# An antibody Fv against a bacteriophage head-tail adaptor

Let's begin with a glutamate. It sits in a strand of our target, a bacteriophage head-tail adaptor from Eubacteriales, and the antibody's heavy chain gathers around it, meeting both its backbone and its charged side chain. Everything we will see, structures and outcomes alike, comes from computation, and no binding has been measured.

Here is the target: MDRSEIAVLIGKTYKEDAIGQRIASETKREVFCSIGSISGSEKLEAGRNGITAEYKLSMFQPDYQGEEIVEIAGRRYAVYRTYQARNDTMELYLEVKAGA

And here is the starting Fv: VH: DVQLQESGPSLVKPSQTLSLTCSVTGDSITGRIWSWIRKFPGNRLEYMGYVDSRGKTYYNPSLKSRISITRDTSKNQYYLDLNSVTTEDTATYYCANLLGDYWGQGTLVTVSA VL: DIVLTQSPATLSVTPGNSVSLSCRASQSVNIYLHWYQQKSHESPRLLIKFATQRLSGIPSRFSGSGSGTDFTLSINSVETEDFGMYFCQQLSSRPYTFGGGTKLEIK

Predicted starting complex, target first:
Amino acid sequence: MDRSEIAVLIGKTYKEDAIGQRIASETKREVFCSIGSISGSEKLEAGRNGITAEYKLSMFQPDYQGEEIVEIAGRRYAVYRTYQARNDTMELYLEVKAGA
Amino acid sequence: DVQLQESGPSLVKPSQTLSLTCSVTGDSITGRIWSWIRKFPGNRLEYMGYVDSRGKTYYNPSLKSRISITRDTSKNQYYLDLNSVTTEDTATYYCANLLGDYWGQGTLVTVSA
Amino acid sequence: DIVLTQSPATLSVTPGNSVSLSCRASQSVNIYLHWYQQKSHESPRLLIKFATQRLSGIPSRFSGSGSGTDFTLSINSVETEDFGMYFCQQLSSRPYTFGGGTKLEIK
């Protein structure tokens, strides 16, 4: 099954500068995925916890490195939970990220 | 910042293999989907193919039996091989990431006897 | 293959005037359409991603609109550095084809 949609996984790395301070920078990893709707029951359960569930993203599980922010079509979403499904698939459940 | 640079011969004879290198600095090549694109005389752009973060490739069917895209993660480089070239393969060749926010400067390759 | 038809092929404009460039797809590409500028002897420069999203560093006089099959790049008050080629590219379906381009030139 072709995962033909494109997402950018946003992670962080840390390096020390010349005086030993940690400096954070973003890492960006482009992956193919499929984007799907959130079930009604998932939306209700997320909503009870103050989460506005927007998308379910399915990707090849070995490519996922635990990133907490996903960019889809130029917009950023937060991963509020994950689920390791069958067939080497990782499902990322995405909420609307307030602000930038 | 991410930077890309194409390198390779500027002149290739018909029937030979055109081989180009894209050197990437400022990011690991395993984190993005990397493309080859060419621009013909007359300003027509053609998407040639990509190699993804897993090393899987896609090739434009117009080029299917002639094109190969490979990478060397230890050198942070990816490559284009185009076999059995003709004068119609004369173009400026670009490397770029799939989403198009980073491009190399381009390299003109002329195919002539 | 999805065909992108750009019109007009050439657009002559006096600096200070506004223009619109058209890109039409042979089938829906949703919002997966990018606009590039390419000046002589330079590589393409991404201006607008996903039909409407201007990249950081791109002047606000550039804007994109449309979805599906009909897309427009608008340049408000054209400046002399804006002359050159403009291309659209779709990223909905492989191969990720480009339009034939619009040449923006001084009138």
């Amino acid at each position: 099954m072709d995962r033909s949609e494109i997402a950018v996984l946003i992670g962080k790395t840390y390096k020390e500068d010349a005086i030993g301070q940690r400096i954070a920078s973003e890492t960006k990893r482009e992956v193919f995925c499929s984007i799907g709707s959130i079930s009604g029951s998932e939306k209700l359960e997320a909503g009870r916890n103050g989460i506005t569930a927007e998308y379910k993203l399915s990707m090849f599980q070995p490519d996922y490195q635990g990133e907490e922010i996903v960019e889809i079509a130029g917009r950023r979403y937060a991963v509020y939970r994950t689920y390791q499904a069958r067939n080497d698939t990782m499902e990322l459940y995405l909420e609307v990220k307030a602000g930038a | 910042d991410v930077q890309l640079q194409e390198s390779g011969p500027s002149l290739v004879k018909p029937s030979q293999t055109l081989s180009l290198t894209c050197s990437v600095t400022g990011d690991s090549i395993t984190g993005r989907i990397w493309s080859w694109i060419r621009k013909f005389p007359g300003n027509r752009l053609e998407y040639m193919g990509y190699v993804d973060s897993r090393g899987k490739t896609y090739y434009n069917p117009s080029l299917k039996s002639r094109i190969s895209i490979t990478r060397d993660t230890s050198k942070n480089q990816y490559y284009l091989d185009l076999n059995s070239v003709t004068t119609e393969d004369t173009a400026t060749y670009y490397c770029a990431n799939l989403l198009g926010d980073y491009w190399g400067q381009g390299t003109l390759v002329t195919v002539s006897a | 293959d999805i065909v992108l038809t750009q019109s007009p092929a050439t657009l002559s404009v006096t600096p200070g005037n506004s223009v619109s460039l058209s890109c039409r797809a042979s089938q829906s590409v949703n919002i997966y359409l990018h606009w590039y500028q390419q000046k002589s002897h330079e590589s393409p420069r991404l201006l607008i991603k996903f039909a409407t999203q201007r990249l950081s560093g791109i002047p606000s006089r550039f804007s994109g609109s449309g979805s599906g099959t009909d897309f427009t790049l608008s340049i408000n008050s054209v400046e002399t550095e804006d002359f050159g080629m403009y291309f659209c590219q779709q990223l909905s379906s492989r191969p990720y084809t480009f339009g034939g381009g619009t040449k923006l030139e001084i009138k």

Numbering is sequential along each chain. H: marks the heavy chain and L: the light chain, and residues without a prefix belong to the target.

Our glutamate is Glu30. It forms a salt bridge with H:Arg32 and hydrogen bonds with H:Gly31, H:Ile33 and H:Asn97. Nearby, Phe32 and Ile6 offer hydrophobic surface to the heavy chain. CDR-H2 reaches Phe60 and Asp63, while CDR-L2 rests against a loop at Ala73 and Gly74.

Each step modifies the best design so far, which we will call the reference, and is compared with it.

## H:Gly31Phe/L:Tyr32Lys

We start with H:Gly31Phe/L:Tyr32Lys, and the pair is predicted to be advantageous. In CDR-H1, the glycine offers only a backbone hydrogen bond to Glu30. Phenylalanine keeps that bond and lays its ring against Arg29. In CDR-L1, a tyrosine that only grazes Ala73 becomes a lysine that forms a salt bridge with Glu5.

Added packing and a complementary charge are both plausible reasons for the gain, though we cannot divide the credit. Both changes enter the reference.

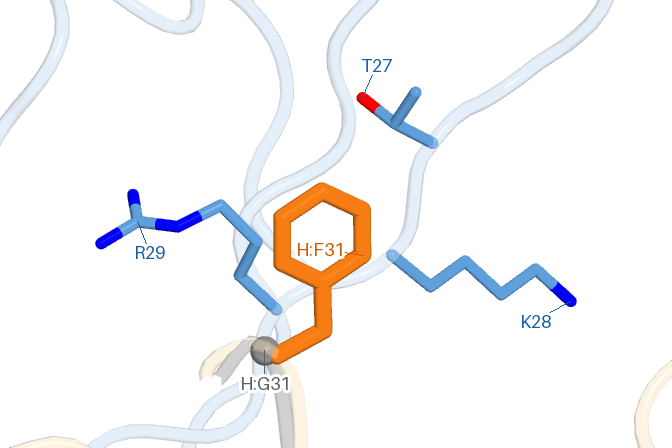
H:Gly31Phe beside Thr27, Lys28 and Arg29, with the old residue in gray, the new one in orange and the target's residues in blue. Throughout, dashed lines are the polar contacts of just the one model drawn; a bond that most other predictions lack is treated as absent in the text.

## H:Asn97Arg/L:Phe50Arg

With H:Asn97Arg/L:Phe50Arg, computed binding goes down sharply, and the Fv can no longer be placed reliably on the target. In the reference, H:Asn97 of CDR-H3 hydrogen-bonds to Glu30, and L:Phe50 of CDR-L2 covers Ala73 and Gly74.

You might expect an arginine to suit a glutamate, but it is much longer than asparagine and may not fit this crowded spot. The other arginine puts a charge where a ring lies against small, uncharged residues. Either could be responsible, and we keep neither.

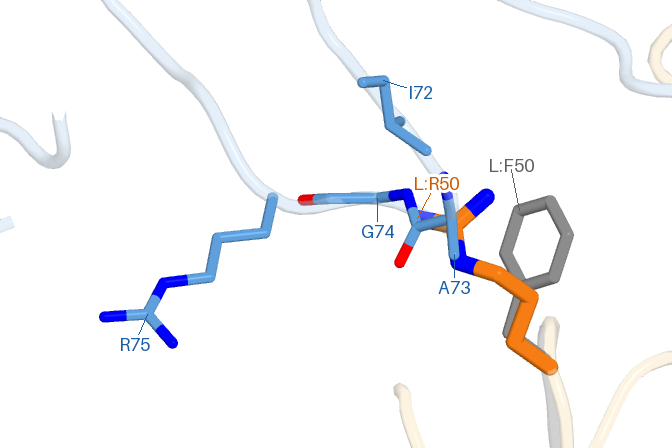
L:Phe50Arg near Ile72, Ala73, Gly74 and Arg75, with the variant laid onto the reference pose.

## H:Ile33Glu

On its own, H:Ile33Glu is predicted to be severely damaging. This CDR-H1 isoleucine hydrogen-bonds to Glu30 through its backbone and packs against both Glu30 and Phe32. With glutamate in its place, no dependable pose emerges.

The likely trouble is that we have exchanged hydrophobic packing for a negative charge right beside the target's own. The isoleucine stays.

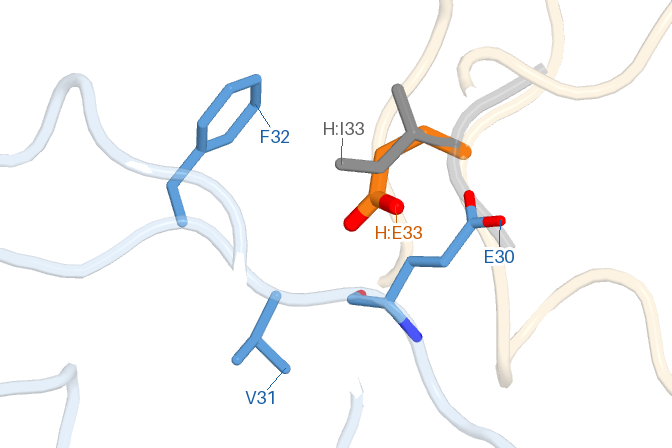
H:Ile33Glu with Glu30, Val31 and Phe32, the variant superimposed on the reference pose.

## H:Leu99Tyr/L:Lys32Arg

The variant H:Leu99Tyr/L:Lys32Arg ranks far lower, and its position on the target is uncertain. In the reference, H:Leu99 of CDR-H3 lies against Ile6 and Glu30, and L:Lys32 pairs with Glu5.

Arginine preserves the positive charge, so it is tempting to suspect the tyrosine, whose long, rigid ring may not fit where leucine does. This step cannot separate them, however, and the reference stands.

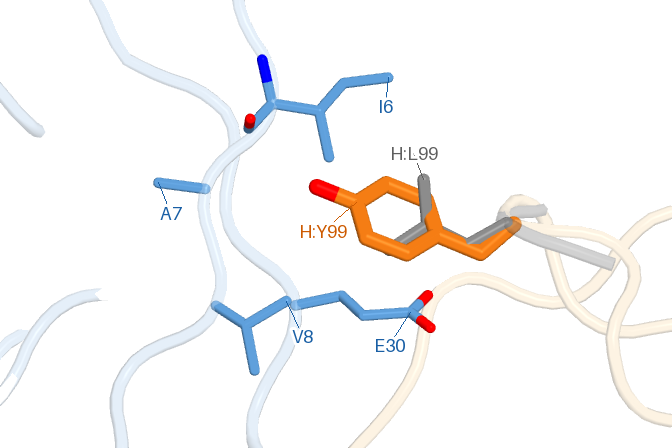
H:Leu99Tyr in the neighborhood of Ile6, Ala7, Val8 and Glu30.

## H:Asp52Ser/L:Phe50Asn

Next comes H:Asp52Ser/L:Phe50Asn, and computed binding goes down a long way. In CDR-H2, serine still touches Phe32, as the aspartate does. In CDR-L2, asparagine keeps the contact with Ala73 but loses Gly74. A new salt bridge appears between L:Lys49 and Glu71, without rescuing the design.

A small amide probably covers this loop less well than a flat ring, although the aspartate may also help shape its own loop. We leave both changes behind.

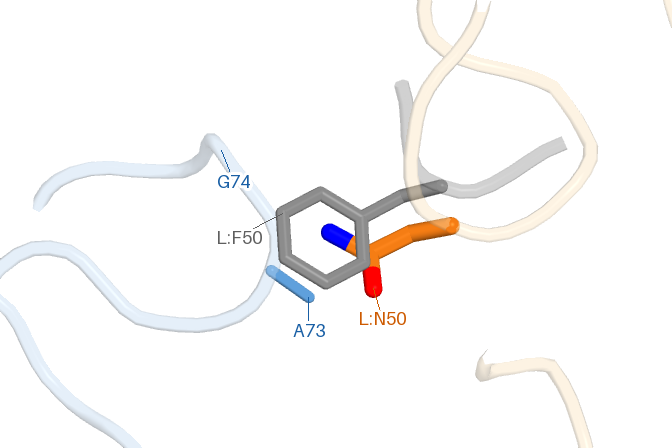
L:Phe50Asn facing Ala73 and Gly74.

## H:Phe31Tyr/H:Tyr50Leu

Now take H:Phe31Tyr/H:Tyr50Leu, which ranks higher than the reference. H:Tyr31 retains the backbone bond to Glu30 and the packing against Arg29, and it extends to Thr27. In CDR-H2, leucine takes over the tyrosine's contact with Phe32, so that contact can evidently be made without a ring.

The gain might come from the longer reach along the target strand, from a better fit against Phe32, or from both. We carry the pair forward.

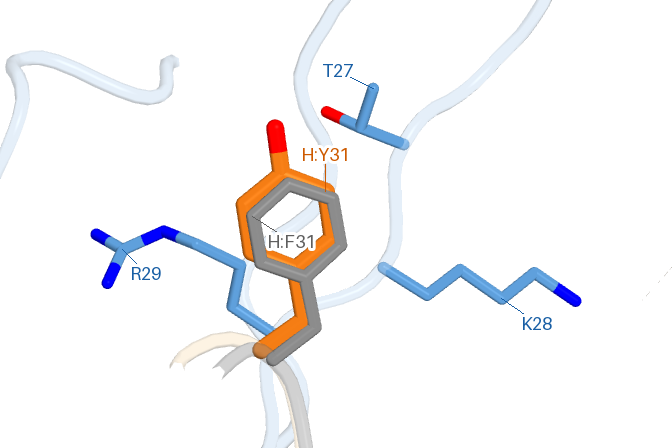
H:Phe31Tyr alongside Thr27, Lys28 and Arg29.

## H:Arg32Ala

The single change H:Arg32Ala sends computed binding steeply down. The CDR-H1 arginine both packs against Glu30 and forms a salt bridge with it, whereas alanine hardly reaches it. Packing between L:Gln53 and Gly74 shows up elsewhere, but does not compensate.

Notice that H:Asp101 also sits close to Glu30. Removing the arginine may therefore cost a favorable pairing and leave neighboring negative charges unbalanced. We keep the arginine.

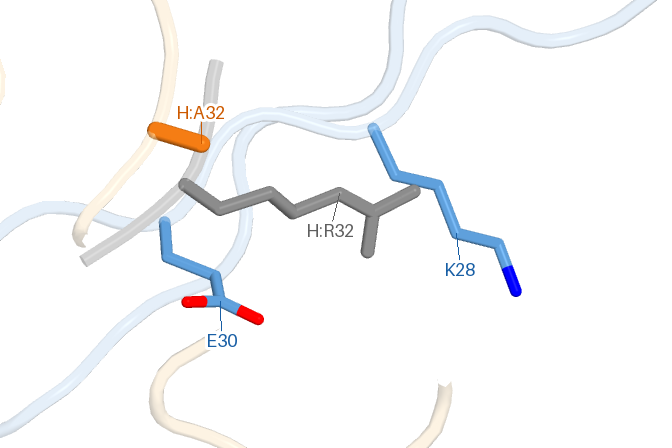
H:Arg32Ala with Lys28 and Glu30.

## H:Tyr31Met/L:Tyr96Gly

Together, H:Tyr31Met/L:Tyr96Gly are predicted to be damaging. Methionine keeps the tyrosine's partners, Thr27 and Arg29, along with the backbone bond to Glu30. In CDR-L3, glycine gives up a faint contact with Phe32. Other contacts appear: H:Tyr58 meets Phe32, L:Leu91 meets Ile6, and L:Arg94 forms a salt bridge with Asp2.

So new contacts need not mean a better design, and here they do not explain the result. Perhaps a ring packs better at H:31, or L:Tyr96 supports the surrounding loops. The reference is unchanged.

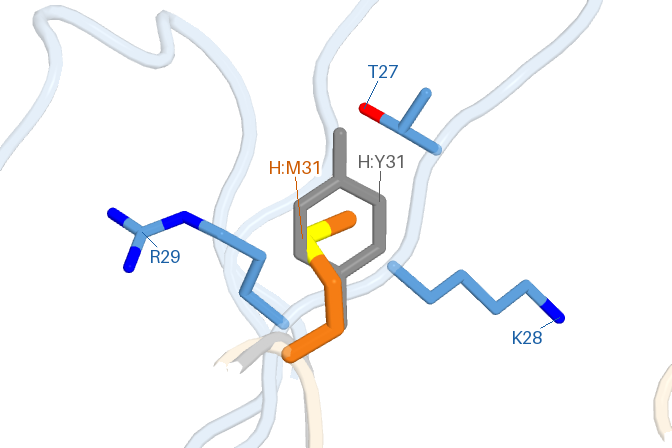
H:Tyr31Met next to Thr27, Lys28 and Arg29.

## H:Tyr31Arg/L:Tyr96Phe

At the same positions, H:Tyr31Arg/L:Tyr96Phe ranks lower. Arginine preserves the contacts with Thr27, Arg29 and Glu30, while the phenylalanine makes no consistent contact with the target.

A positive charge beside Arg29 could be unfavorable, but that would not account for the methionine result. A preference for a ring at H:31 fits both steps, and so does a need for tyrosine at L:96. Both tyrosines remain.

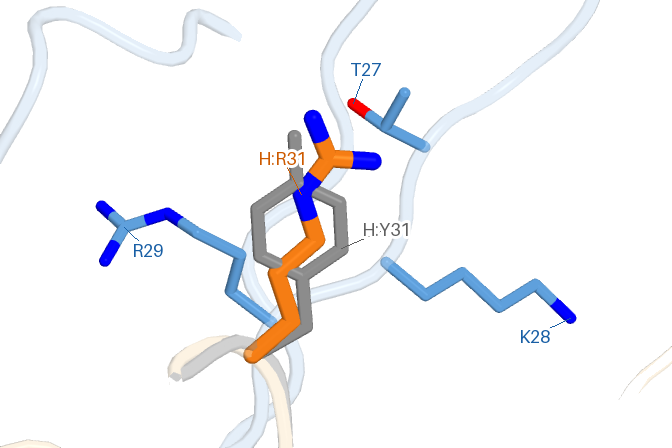
H:Tyr31Arg against the stretch formed by Thr27, Lys28 and Arg29.

## H:Ile33Arg/H:Leu98Pro

For H:Ile33Arg/H:Leu98Pro, the prediction is heavily damaging, with no trustworthy pose. In the reference, H:Ile33 nestles against Glu30, Val31 and Phe32, and H:Leu98 of CDR-H3 touches Ile6 and Phe32.

Variants with either charge at H:33 have now fared badly, which suggests a need for compact hydrophobic packing there. But proline could also distort CDR-H3, so the arginine cannot take all the blame. Neither change is retained.

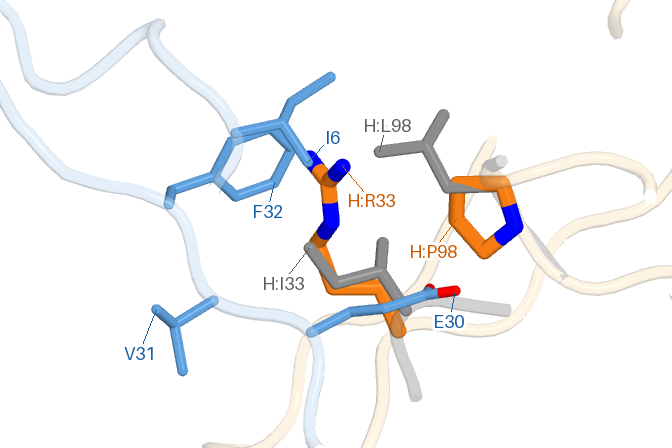
H:Ile33Arg/H:Leu98Pro among Ile6, Glu30, Val31 and Phe32, with the variant overlaid on the reference pose.

## H:Ile33Glu/H:Asp52Tyr

Combining H:Ile33Glu/H:Asp52Tyr gives a design that ranks much lower and has no reliable placement. Both original residues pack against Phe32, and the isoleucine also contacts Glu30 and Val31.

We have seen this glutamate disrupt an earlier reference by itself. The tyrosine does not rescue it, and we learn little about what H:52 prefers. The reference holds.

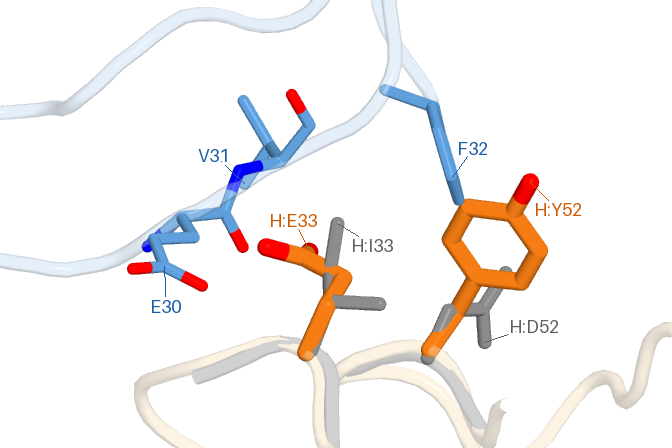
H:Ile33Glu/H:Asp52Tyr near Glu30, Val31 and Phe32, with the variant placed on the reference pose.

## H:Ser53Asp/H:Arg54Lys

In CDR-H2, H:Ser53Asp/H:Arg54Lys makes computed binding go down substantially. The serine hydrogen-bonds to Asp63, in a target helix. Aspartate loses that bond, touches Val31 and brings its negative charge close to Asp63. The lysine keeps the arginine's packing against Phe60 and adds packing and a salt bridge with Asp63.

Even with that bridge, the pair loses, plausibly because a hydrogen bond has given way to repulsion. We take neither forward.

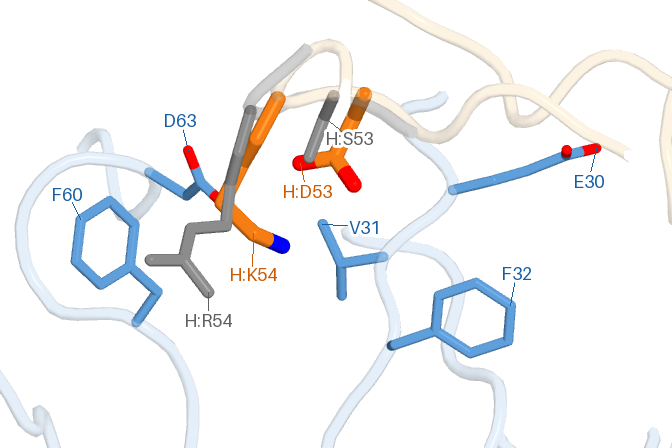
H:Ser53Asp/H:Arg54Lys with Glu30, Val31, Phe32, Phe60 and Asp63.

## H:Leu98Val

Shortening one CDR-H3 side chain, H:Leu98Val, is predicted to be advantageous. Leucine touches Ile6 and Phe32, and valine keeps only Ile6.

The gain belongs to this change, yet the contacts alone do not explain it. The smaller, beta-branched side chain may relieve crowding or steady the loop while staying hydrophobic. Valine joins the reference.

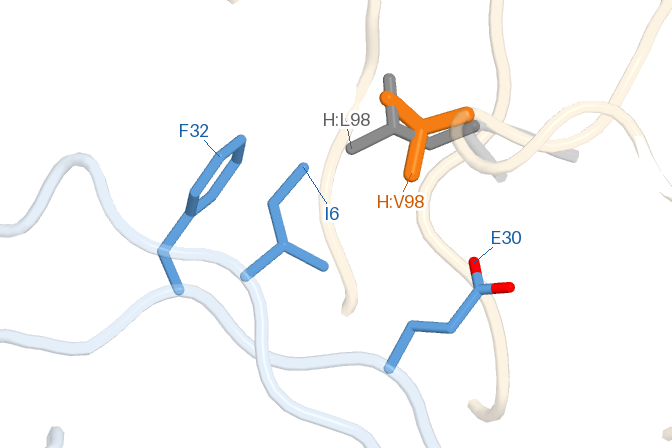
H:Leu98Val near Ile6, Glu30 and Phe32.

## H:Arg32Ala/H:Ser53Tyr

With H:Arg32Ala/H:Ser53Tyr, the design ranks far lower. The tyrosine preserves a hydrogen bond to Asp63 and packs against Glu30, Val31 and Asp63, while H:Arg54 gains a salt bridge to Asp63. The alanine touches Glu30 but cannot pair with its charge.

Since H:Arg32Ala was already very costly alone, the missing bridge to Glu30 is the likeliest cause. The tyrosine's own effect remains unknown, and the reference stays as it is.

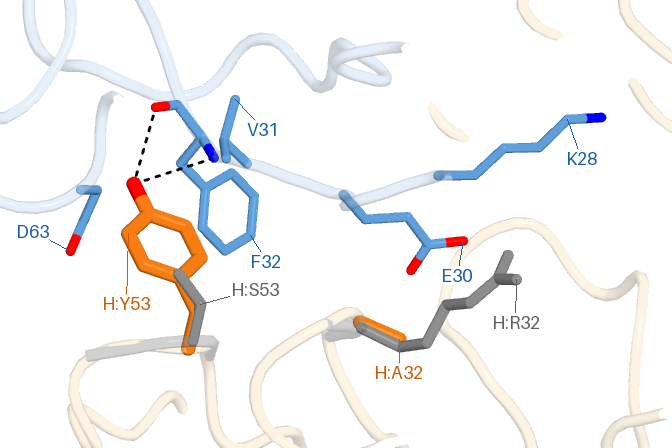
H:Arg32Ala/H:Ser53Tyr with Lys28, Glu30, Val31, Phe32 and Asp63.

## L:Ile31Leu/L:Phe50Tyr

On the light chain, L:Ile31Leu/L:Phe50Tyr is predicted to be tolerated, ranking about level with the reference. In CDR-L1, leucine loses the isoleucine's marginal contact with Ala73. The tyrosine covers Ala73 and Gly74 just as phenylalanine does.

Set beside the arginine and asparagine variants, this suggests that an aromatic face suits L:50, though each came with another change. With no clear gain, we keep the reference.

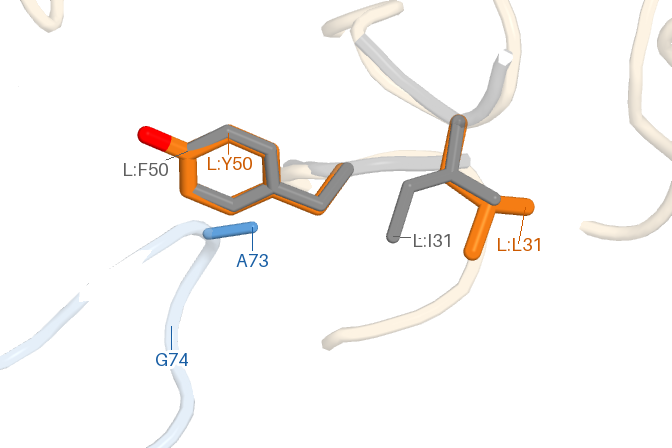
L:Ile31Leu/L:Phe50Tyr beside Ala73 and Gly74.

## H:Tyr31Val/H:Arg54Val

Introducing H:Tyr31Val/H:Arg54Val brings computed binding down. H:Val31 keeps the backbone bond to Glu30 and the contact with Arg29. H:Val54 still touches Phe60 and also meets Asp63.

No partner is lost, so the contacts offer little explanation. Valine may cover less of Arg29 than a ring does, and removing the arginine takes positive charge away from the vicinity of Asp63. We adopt neither change.

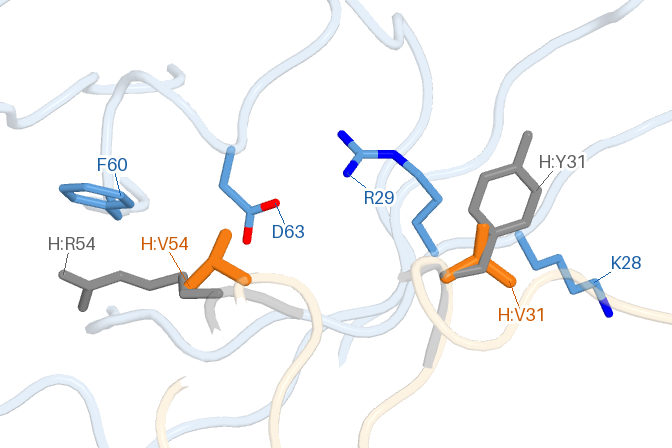
H:Tyr31Val/H:Arg54Val with Lys28, Arg29, Phe60 and Asp63.

## What this target wants from a binder

The best design carries H:Gly31Tyr/H:Tyr50Leu/H:Leu98Val/L:Tyr32Lys. It ranks far higher than the start, and its interface is predicted with confidence.

Here is its sequence: VH: DVQLQESGPSLVKPSQTLSLTCSVTGDSITYRIWSWIRKFPGNRLEYMGLVDSRGKTYYNPSLKSRISITRDTSKNQYYLDLNSVTTEDTATYYCANVLGDYWGQGTLVTVSA VL: DIVLTQSPATLSVTPGNSVSLSCRASQSVNIKLHWYQQKSHESPRLLIKFATQRLSGIPSRFSGSGSGTDFTLSINSVETEDFGMYFCQQLSSRPYTFGGGTKLEIK

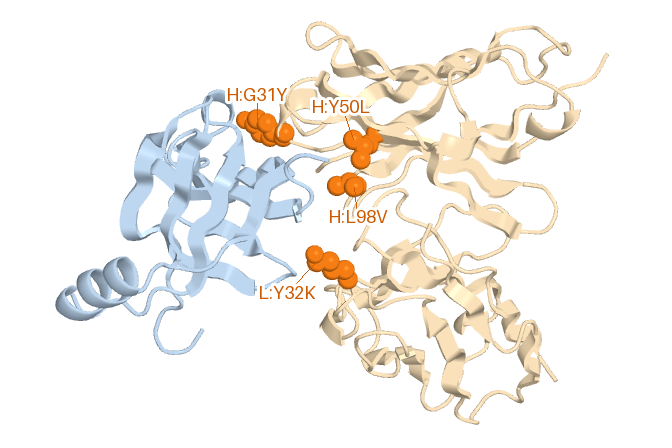
The whole final complex, with the target in pale blue, the binder in pale orange and the side chains that differ from the start as orange spheres.

Let's return to Glu30. The predictions favor meeting it with a salt bridge from H:Arg32, backbone hydrogen bonds from H:31 and H:33, and a hydrogen bond from the small, neutral H:Asn97. Around it they favor aliphatic side chains of modest size: H:Ile33 and H:Leu50 against Phe32, and H:Val98 and H:Leu99 against Ile6. The evidence is clearest for H:Arg32, H:Ile33 and H:Val98, where single changes isolate the effect.

Toward the edges, the paired changes point more tentatively to a ring at H:31 against Arg29, a lysine at L:32 for Glu5, and phenylalanine or tyrosine at L:50 over Ala73 and Gly74. The favored designs also retain H:Ser53 as a neutral partner for Asp63, H:Arg54 against Phe60, H:Asp52 beside Phe32, and L:Tyr96, which ends up against Ile6.

Above all, the predictions argue against removing H:Arg32 or putting a charge at H:33. They also counsel caution with an acid beside Asp63, and with bulky residues or proline from H:97 to H:99. On this target, they favor well-fitting side chains and matched charges around Glu30 over extra contacts elsewhere.